# Recognition of a nuclear transport factor 2 family protein by a helical minibinder

A surface that mixes hydrocarbon with charge sets a binder two tasks: covering the nonpolar side chains, and finding partners for the polar groups that lose water in the process. The target here, a nuclear transport factor 2 family protein from Pseudomonadota, presents such a surface across a helix and neighbouring strands.

Target sequence: MNEKPSTALNEALRSQISVADEQRVVALISGDRTALEGILSDELVYVHSSGREETKELYINRILEGMYDYRSFVTTRRELRVQGDLVLDNGDADIDIVVNGTMREIASRFLMVWRNEEGNWRLFRFHGVSIARETTSQ

The starting binder, 69 residues with two helices: GKSRKEIVAEGKVKRYRAVLEIVLAKLKRNPGSLVLAARAMELLEMLAENIRTAKREKRKRKAREAAER

Backbone model:
């Protein structure tokens, strides 16, 4: 269901964002510094469900030093809206992460903002809140 | 439609395959690394678990769809 009219290139753009997000999640799980530095904007602001706010350098360092050990990040719903050189990416995700040695299974409702930086889509903003995990459906 | 369990397991399969490729590339450059070898083994185990889960959930969905016909 489309909420707004889109350009004729919208499907290609959706594919580009999907690829960038796949690269981001792989970088998170692998803890690869070069991959993380390449997919995150230098101007990243990452806001966790707790309200804690981190810049790019702090966020990467917490992953590399093991404070954040991402086990999985699976997007289960995604809606994209293009605004100039930004893409607003609203969705839901299931996140399994070990934080300071404690396993967390988070149902997240997020806004991601992707920015085109000289031809490369980089994560410019992340804001997530925890939501109630869906029980068995049918 | 696909259950949340099926979607999550399929996502994990895709992601763990990609991470495994990175770890194997690192291991090729440092072939004596027990740390990288152990990481690869862990990734293979997680991959297998999620492949099994995805297949089980698909069978459940197909059975449900057949019963609805």
């Amino acid at each position: 269901m489309n909420e707004k009219p889109s350009t004729a290139l919208n499907e290609a753009l959706r594919s580009q964002i999907s690829v960038a997000d796949e690269q981001r999640v792989v970088a998170l799980i692998s803890g690869d510094r070069t991959a993380l530095e390449g997919i995150l904007s230098d101007e990243l602001v990452y806001v966790h469900s707790s309200g804690r706010e981190e810049t790019k350098e702090l966020y990467i360092n917490r992953i590399l030093e093991g404070m954040y050990d991402y086990r999985s990040f699976v997007t289960t719903r995604r809606e994209l809206r293009v605004q100039g050189d930004l893409v607003l990416d609203n969705g839901d995700a299931d996140i399994d992460i070990v934080v300071n040695g404690t396993m967390r299974e988070i149902a997240s409702r997020f806004l991601m903002v992707w920015r085109n930086e000289e031809g490369n889509w980089r994560l410019f903003r992340f804001h997530g809140v925890s939501i109630a995990r869906e029980t068995t459906s049918q | 439609g696909k259950s949340r369990k099926e979607i999550v397991a399929e996502g994990k399969v895709k992601r763990y395959r990609a991470v495994l490729e990175i770890v194997l590339a690192k291991l090729k450059r440092n072939p004596g690394s027990l740390v990288l070898a152990a990481r690869a083994m862990e990734l293979l185990e997680m991959l297998a678990e999620n492949i099994r889960t995805a297949k089980r959930e698909k069978r459940k969905r197909k059975a449900r769809e057949a019963a609805e016909r």

The binder's first helix supplies most of the starting interface. Arg15, Ala18, Val19 and Ile22 lie against the target helix, while Ile7, Val8, Lys12 and Tyr16 meet the strands. Arg4, Lys12 and Lys26 form salt bridges with target Asp94, Asp96 and Asp32, respectively. From the second helix, Arg39 and Glu42 approach target Arg71.

Each round mutates the best design so far, called the incumbent, and is judged against it. Residues belong to the binder unless marked as the target's. Every gain, loss or lack of change described here is a computed estimate rather than a measurement, as is every structure.

## Round 1: Ile7 and Ala18

With serine in place of Ile7 and phenylalanine in place of Ala18, predicted affinity decreases. In the starting design these first-helix residues rest on target Thr76 and Val26, respectively. Serine gives up nonpolar surface, and phenylalanine may be too large for a space that suits a methyl group. The variant cannot be placed reliably on the target, however, so both explanations are conjecture.

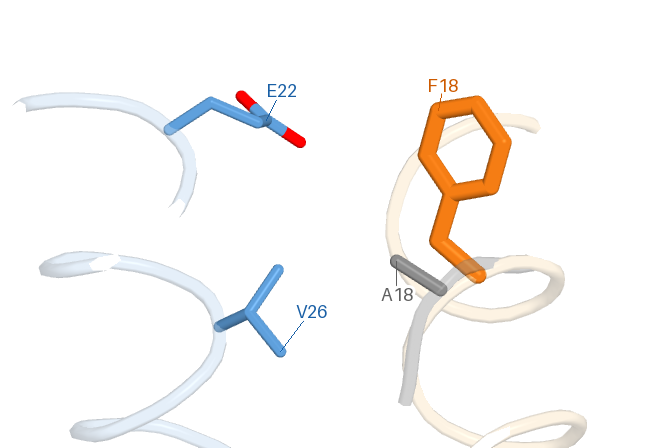
Phenylalanine in place of Ala18 near target Glu22 and Val26, with the old side chain gray, the new one orange and target residues blue. In every panel, a dashed line is a polar contact in that particular model; the discussion ignores those that don't recur across predictions.

## Round 2: Arg64

Glutamine in place of Arg64 leaves predicted affinity about the same. This arginine, late in the second helix, has no lasting contact with the target, which may explain why its charge is dispensable. The variant's binding geometry is uncertain, and the starting design remains the incumbent.

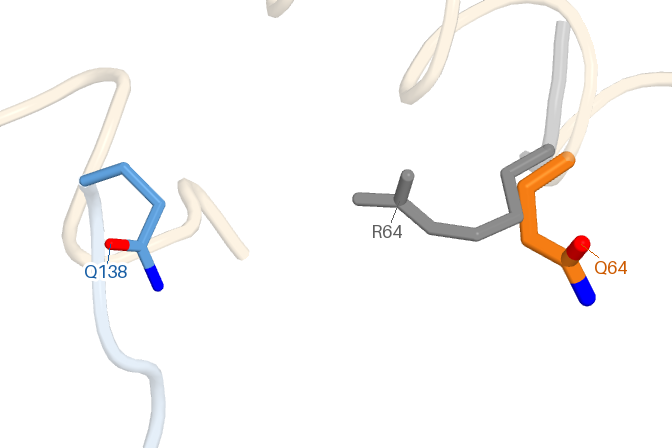
Glutamine in place of Arg64, shown with target Gln138.

## Round 3: Arg15

Methionine in place of Arg15 is predicted to strengthen binding greatly. From the first helix, arginine lies against target Glu22 and Val25. Methionine keeps the valine contact and adds target Ile29, Phe73 and Val74, spanning helix and strand. A flexible, uncharged side chain probably suits this hydrophobic patch better than a guanidinium group, which is costly to remove from water. The Met15 variant becomes the incumbent.

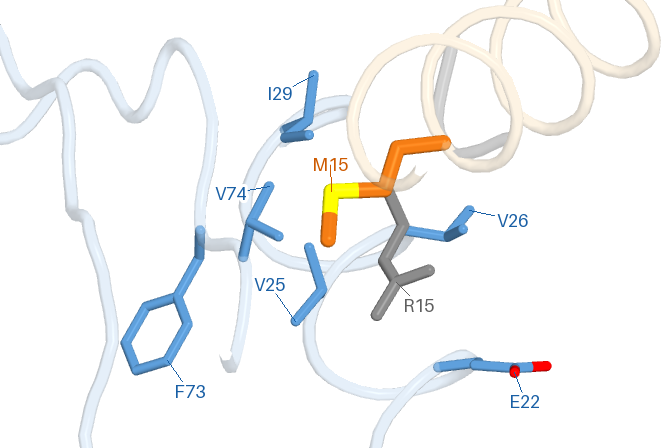
Methionine in place of Arg15 among target Glu22, Val25, Val26, Ile29, Phe73 and Val74.

## Round 4: Lys14 and Glu42

Serine in place of Lys14, together with methionine in place of Glu42, is predicted to weaken binding. In the incumbent, Lys14 lies against target Glu22 and pairs with its charge, while Glu42 pairs with target Arg71. Neither replacement holds a contact.

Elsewhere, Arg4 gains contact with target Arg133, and Arg39 is no longer close to the like charge of target Arg71. Losing a salt bridge from each helix apparently outweighs these changes, though the cost cannot be divided between the mutations. Both are discarded.

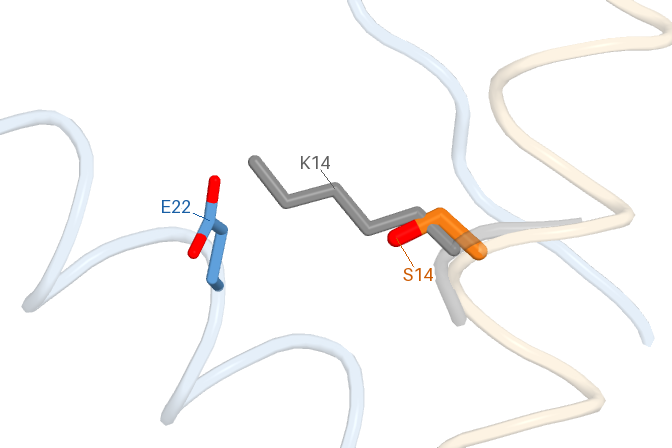
Serine in place of Lys14 beside target Glu22.

## Round 5: Met15 and Ala63

With asparagine in place of Met15 and lysine in place of Ala63, predicted affinity increases. Of methionine's nonpolar partners, asparagine retains only target Ile29, but it adds a hydrogen bond to the backbone of target Phe73. Its short amide may satisfy a main-chain polar group that methionine can only cover.

Position 63, on the second helix, has no persistent contact before or after. Asn15 is therefore the likelier cause, although the round does not isolate it. Both mutations are carried forward.

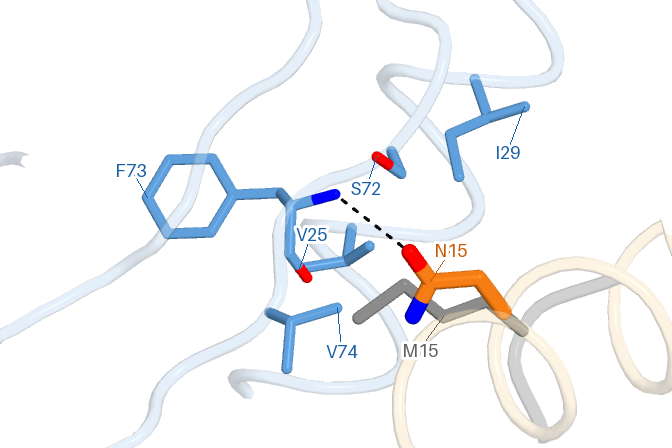
Asparagine in place of Met15 with target Val25, Ile29, Ser72, Phe73 and Val74.

## Round 6: Arg39

Glutamine in place of Arg39 is predicted to diminish binding. The arginine reaches from the second helix to hydrogen-bond with the backbone of target Ile29, despite the nearby positive charge of target Arg71. The shorter, neutral glutamine avoids that repulsion but engages nothing. Arginine's reach and hydrogen bonding seem worth the electrostatic price, and it stays.

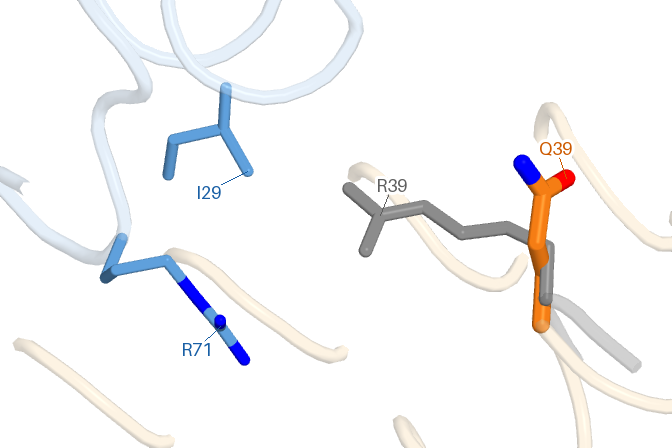
Glutamine in place of Arg39 near target Ile29 and Arg71.

## Round 7: Lys26 and Glu42

Arginine in place of Lys26 and aspartate in place of Glu42 make little difference to predicted affinity. Arginine preserves the salt bridge to Asp32 in a target loop, whereas aspartate, one methylene shorter than glutamate, loses the bridge to target Arg71. Either that second bridge contributes little or the new arginine compensates for it. Neither mutation is kept.

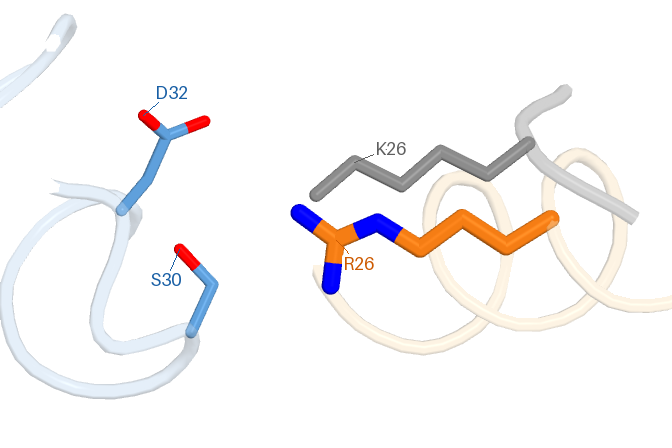
Arginine in place of Lys26 with target Ser30 and Asp32.

## Round 8: Lys12

With alanine in place of Lys12, predicted affinity decreases sharply. The lysine extends from the first helix across target Ser72 to pair with target Asp96. Alanine has no charge and only grazes target Ser72 and Val74. Asn15 also loses its contact with target Ile29, and new contacts from Val8 and Val19 do not make up the deficit. The site appears to need lysine's combination of length and charge, and the incumbent stands.

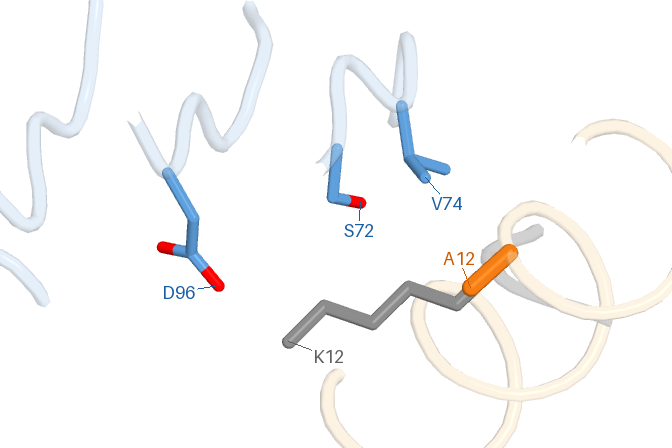
Alanine in place of Lys12 facing target Ser72, Val74 and Asp96.

## Round 9: Val8

Threonine in place of Val8 has essentially no effect on predicted binding. Similar in shape to valine, it keeps the first helix in contact with target Asp94 and adds a hydrogen bond to that residue. The bond may merely repay the cost of taking both polar groups out of water. Valine is retained.

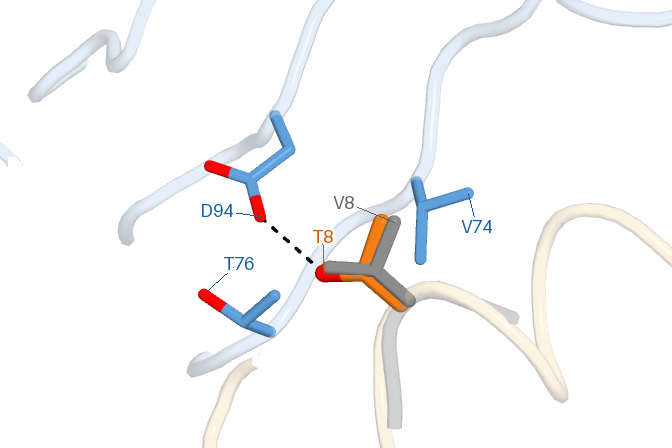
Threonine in place of Val8 near target Val74, Thr76 and Asp94.

## Round 10: Glu21

Proline in place of Glu21 is predicted to boost binding. Neither residue makes a sustained contact with the target, but elsewhere Val19 now touches target Ser30 and Arg39 gains a salt bridge with target Asp69. Proline lacks a backbone NH and often bends a helix, so it may adjust how the first helix sits. Removing a negative charge near an acidic surface could also help. The effect seems indirect in either case, and Pro21 joins the incumbent.

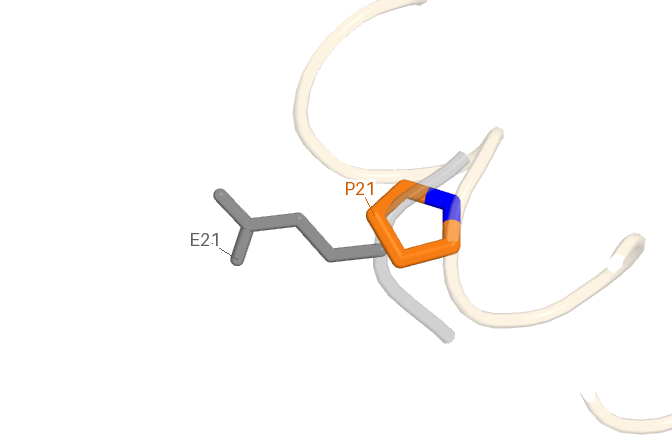
Proline in place of Glu21, with no target residue near enough to draw.

## Round 11: Ile22

With proline in place of Ile22, predicted affinity holds steady. Isoleucine only brushes target Val26 and Ser30, and proline keeps a faint contact with the valine. Tyr16 also parts from target Ser72. Position 22 seems to have little packing to lose, and the mutation is not adopted.

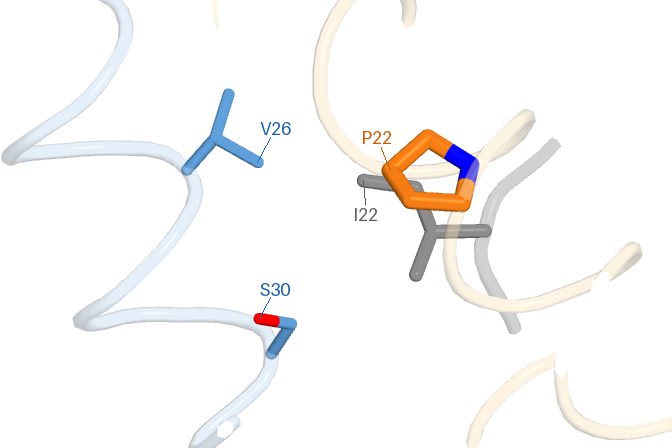
Proline in place of Ile22 beside target Val26 and Ser30.

## Round 12: Lys12 and Asn15

Leucine in place of Lys12, combined with valine in place of Asn15, is predicted to weaken binding. Leucine covers target Ser72 and Val74 but cannot pair with target Asp96. Valine meets target Val25, giving up the contact with target Ile29 and the hydrogen bond to target Phe73.

Val8, Ala18 and Ile22 find new packing, while other contacts lapse, including the Lys26 salt bridge. Added hydrocarbon seems a poor substitute for the two polar interactions, although their separate costs are unknown. The incumbent is unchanged.

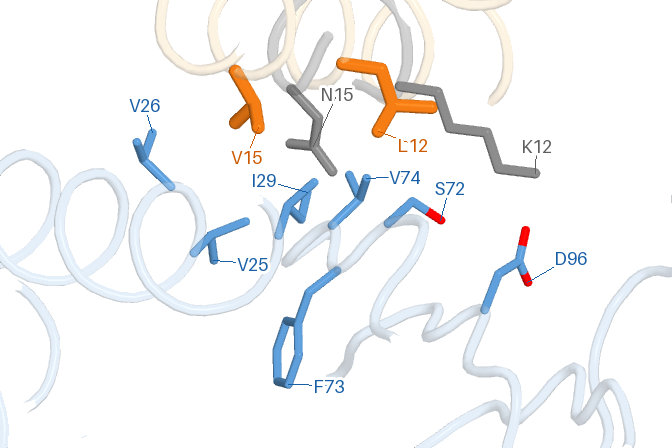
Valine in place of Asn15 and leucine in place of Lys12, with target Val25, Val26, Ile29, Ser72, Phe73, Val74 and Asp96.

## Round 13: Lys5

Arginine in place of Lys5 is predicted to leave binding much as it is. The exchange conserves charge early in the first helix, where neither side chain steadily engages the target. Neighbouring Arg4 gains a contact with target Arg133 without evident benefit, and lysine stays.

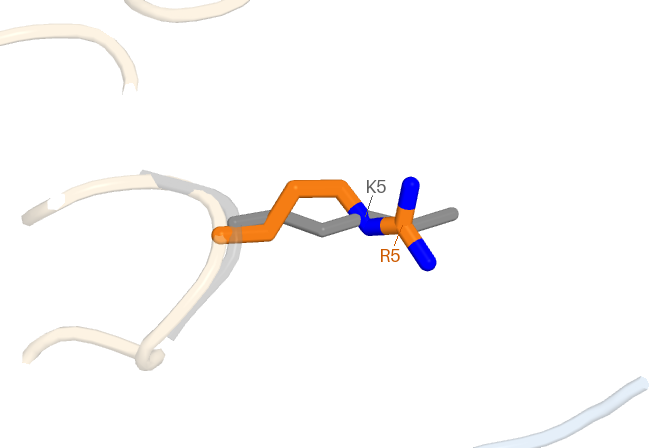
Arginine in place of Lys5, with no target residue close enough to show.

## Round 14: Val19

With methionine in place of Val19, predicted affinity decreases. Valine fits against Val26, Ile29 and Ser30 of the target helix, and methionine keeps only the last two. Asn15 gains contact with target Ser72 as Lys12 loses it, and Lys26 separates from target Asp32. A compact, branched side chain probably seats the binder better here than a long, flexible one. The incumbent keeps valine.

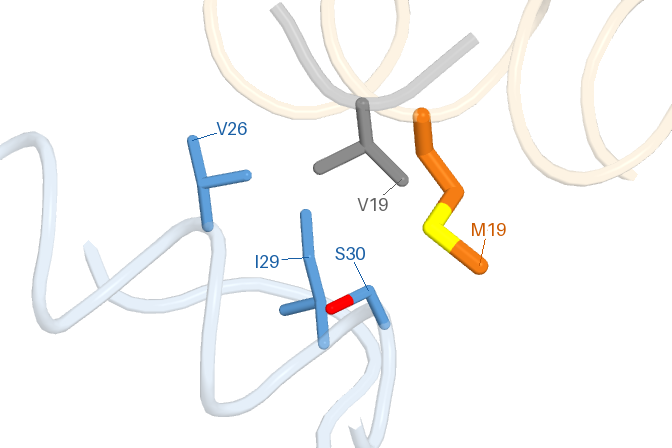
Methionine in place of Val19 with target Val26, Ile29 and Ser30.

## Round 15: Ser3 and Met46

Threonine in place of Ser3 and glutamate in place of Met46 leave predicted affinity roughly level. Position 3, in the opening loop, has no regular partner in either form. Met46, on the second helix, skims target Arg71, but glutamate forms no lasting pair with it despite the complementary charge. The bridge from Lys26 to target Asp32 disappears at no apparent net cost. Neither mutation is carried forward.

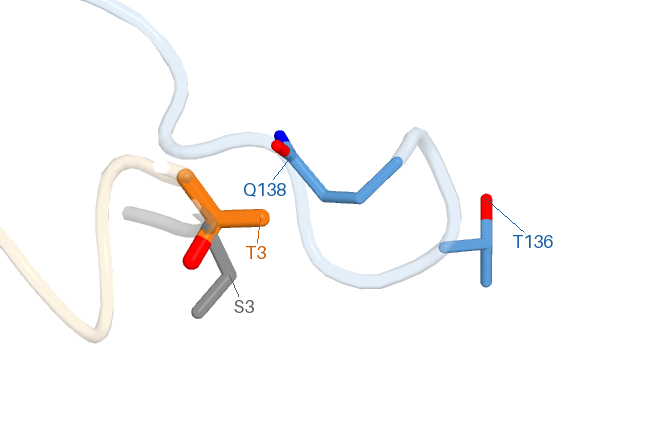
Threonine in place of Ser3, shown with target Thr136 and Gln138.

## Round 16: Val19

Proline in place of Val19 is predicted to diminish binding severely. Of valine's three partners, only target Ile29 remains. Asn15 and Ala18 gain contacts, but Val8, Tyr16 and Lys26 lose theirs with target Asp94, Ser72 and Asp32. Like methionine, proline misses target Val26, and it may also distort the helix at a closely packed point, which would explain the larger penalty. The mutation is rejected.

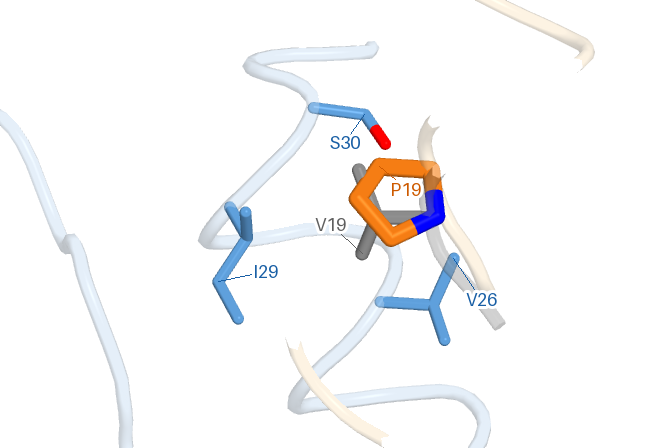
Proline in place of Val19 opposite target Val26, Ile29 and Ser30.

## Round 17: Lys12 and Arg39

With serine in place of Lys12 and tyrosine in place of Arg39, predicted affinity decreases steeply. In the incumbent these residues pair with target Asp96 and Asp69, and neither replacement carries the charge to do so. The variant has no dependable bound geometry, so its contacts are unknown. The outcome agrees with the earlier single mutations at both positions, and both basic residues are retained.

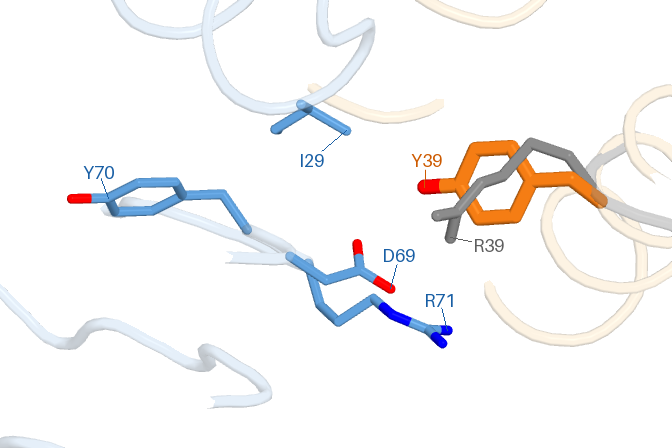
Tyrosine in place of Arg39, laid onto the incumbent's pose, with target Ile29, Asp69, Tyr70 and Arg71.

## Round 18: Met46

Glutamine in place of Met46 produces no appreciable change in predicted affinity. The light contact with target Arg71 vanishes, Asn15 meets target Ser72, and Lys26 again loses target Asp32. Like the glutamate variant, this suggests that position 46 is peripheral. The incumbent stands.

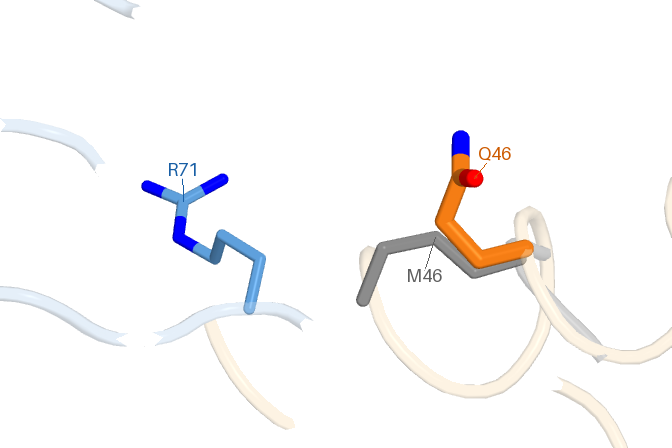
Glutamine in place of Met46 near target Arg71.

## The final design and what the target favors

The best design overall comes from round 10 and carries asparagine in place of Arg15, proline in place of Glu21 and lysine in place of Ala63. It is predicted to bind far more strongly than the starting design, and its interface is modelled with confidence.

Final sequence: GKSRKEIVAEGKVKNYRAVLPIVLAKLKRNPGSLVLAARAMELLEMLAENIRTAKREKRKRKKREAAER

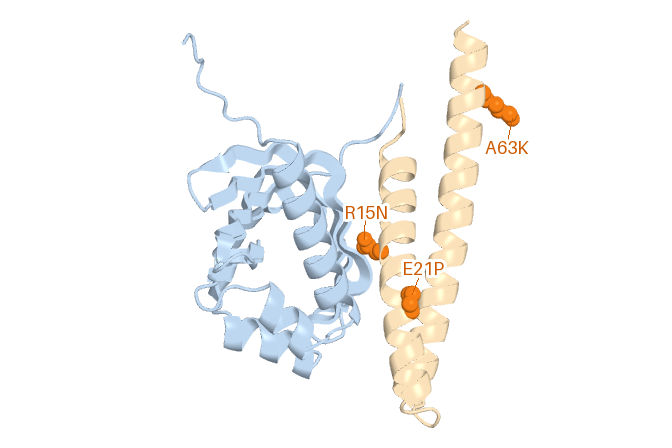
The whole final complex, with the target pale blue, the binder pale orange and the side chains that differ from the start as orange spheres.

The predictions favor long, positively charged side chains facing the acidic residues of the target strands. Lys12, paired with target Asp96, has the clearest support. Arg39, which finally pairs with target Asp69, is favored despite the like charge beside it. Against the target helix, position 19 does best with compact valine. Position 15 prefers methionine to arginine, and the best design places asparagine there, touching target Ile29 while hydrogen-bonding to the backbone of target Phe73.

The other salt bridges are less certain. Removing those of Lys14 and Glu42 together lowers predicted affinity, yet the Glu42 and Lys26 bridges each disappear in variants that fare about the same, and Arg4 is never mutated. Positions 3, 5, 8, 22, 46 and 64 tolerate the replacements tried.

The predictions argue against short, neutral residues at position 12, loss of arginine at 39, and trading the polar interactions at 12 and 15 for hydrocarbon. Proline depends on its setting: it is favored at 21, which has no direct partner, tolerated at the lightly engaged 22, and strongly disfavored at 19, where the binder rests on the target helix.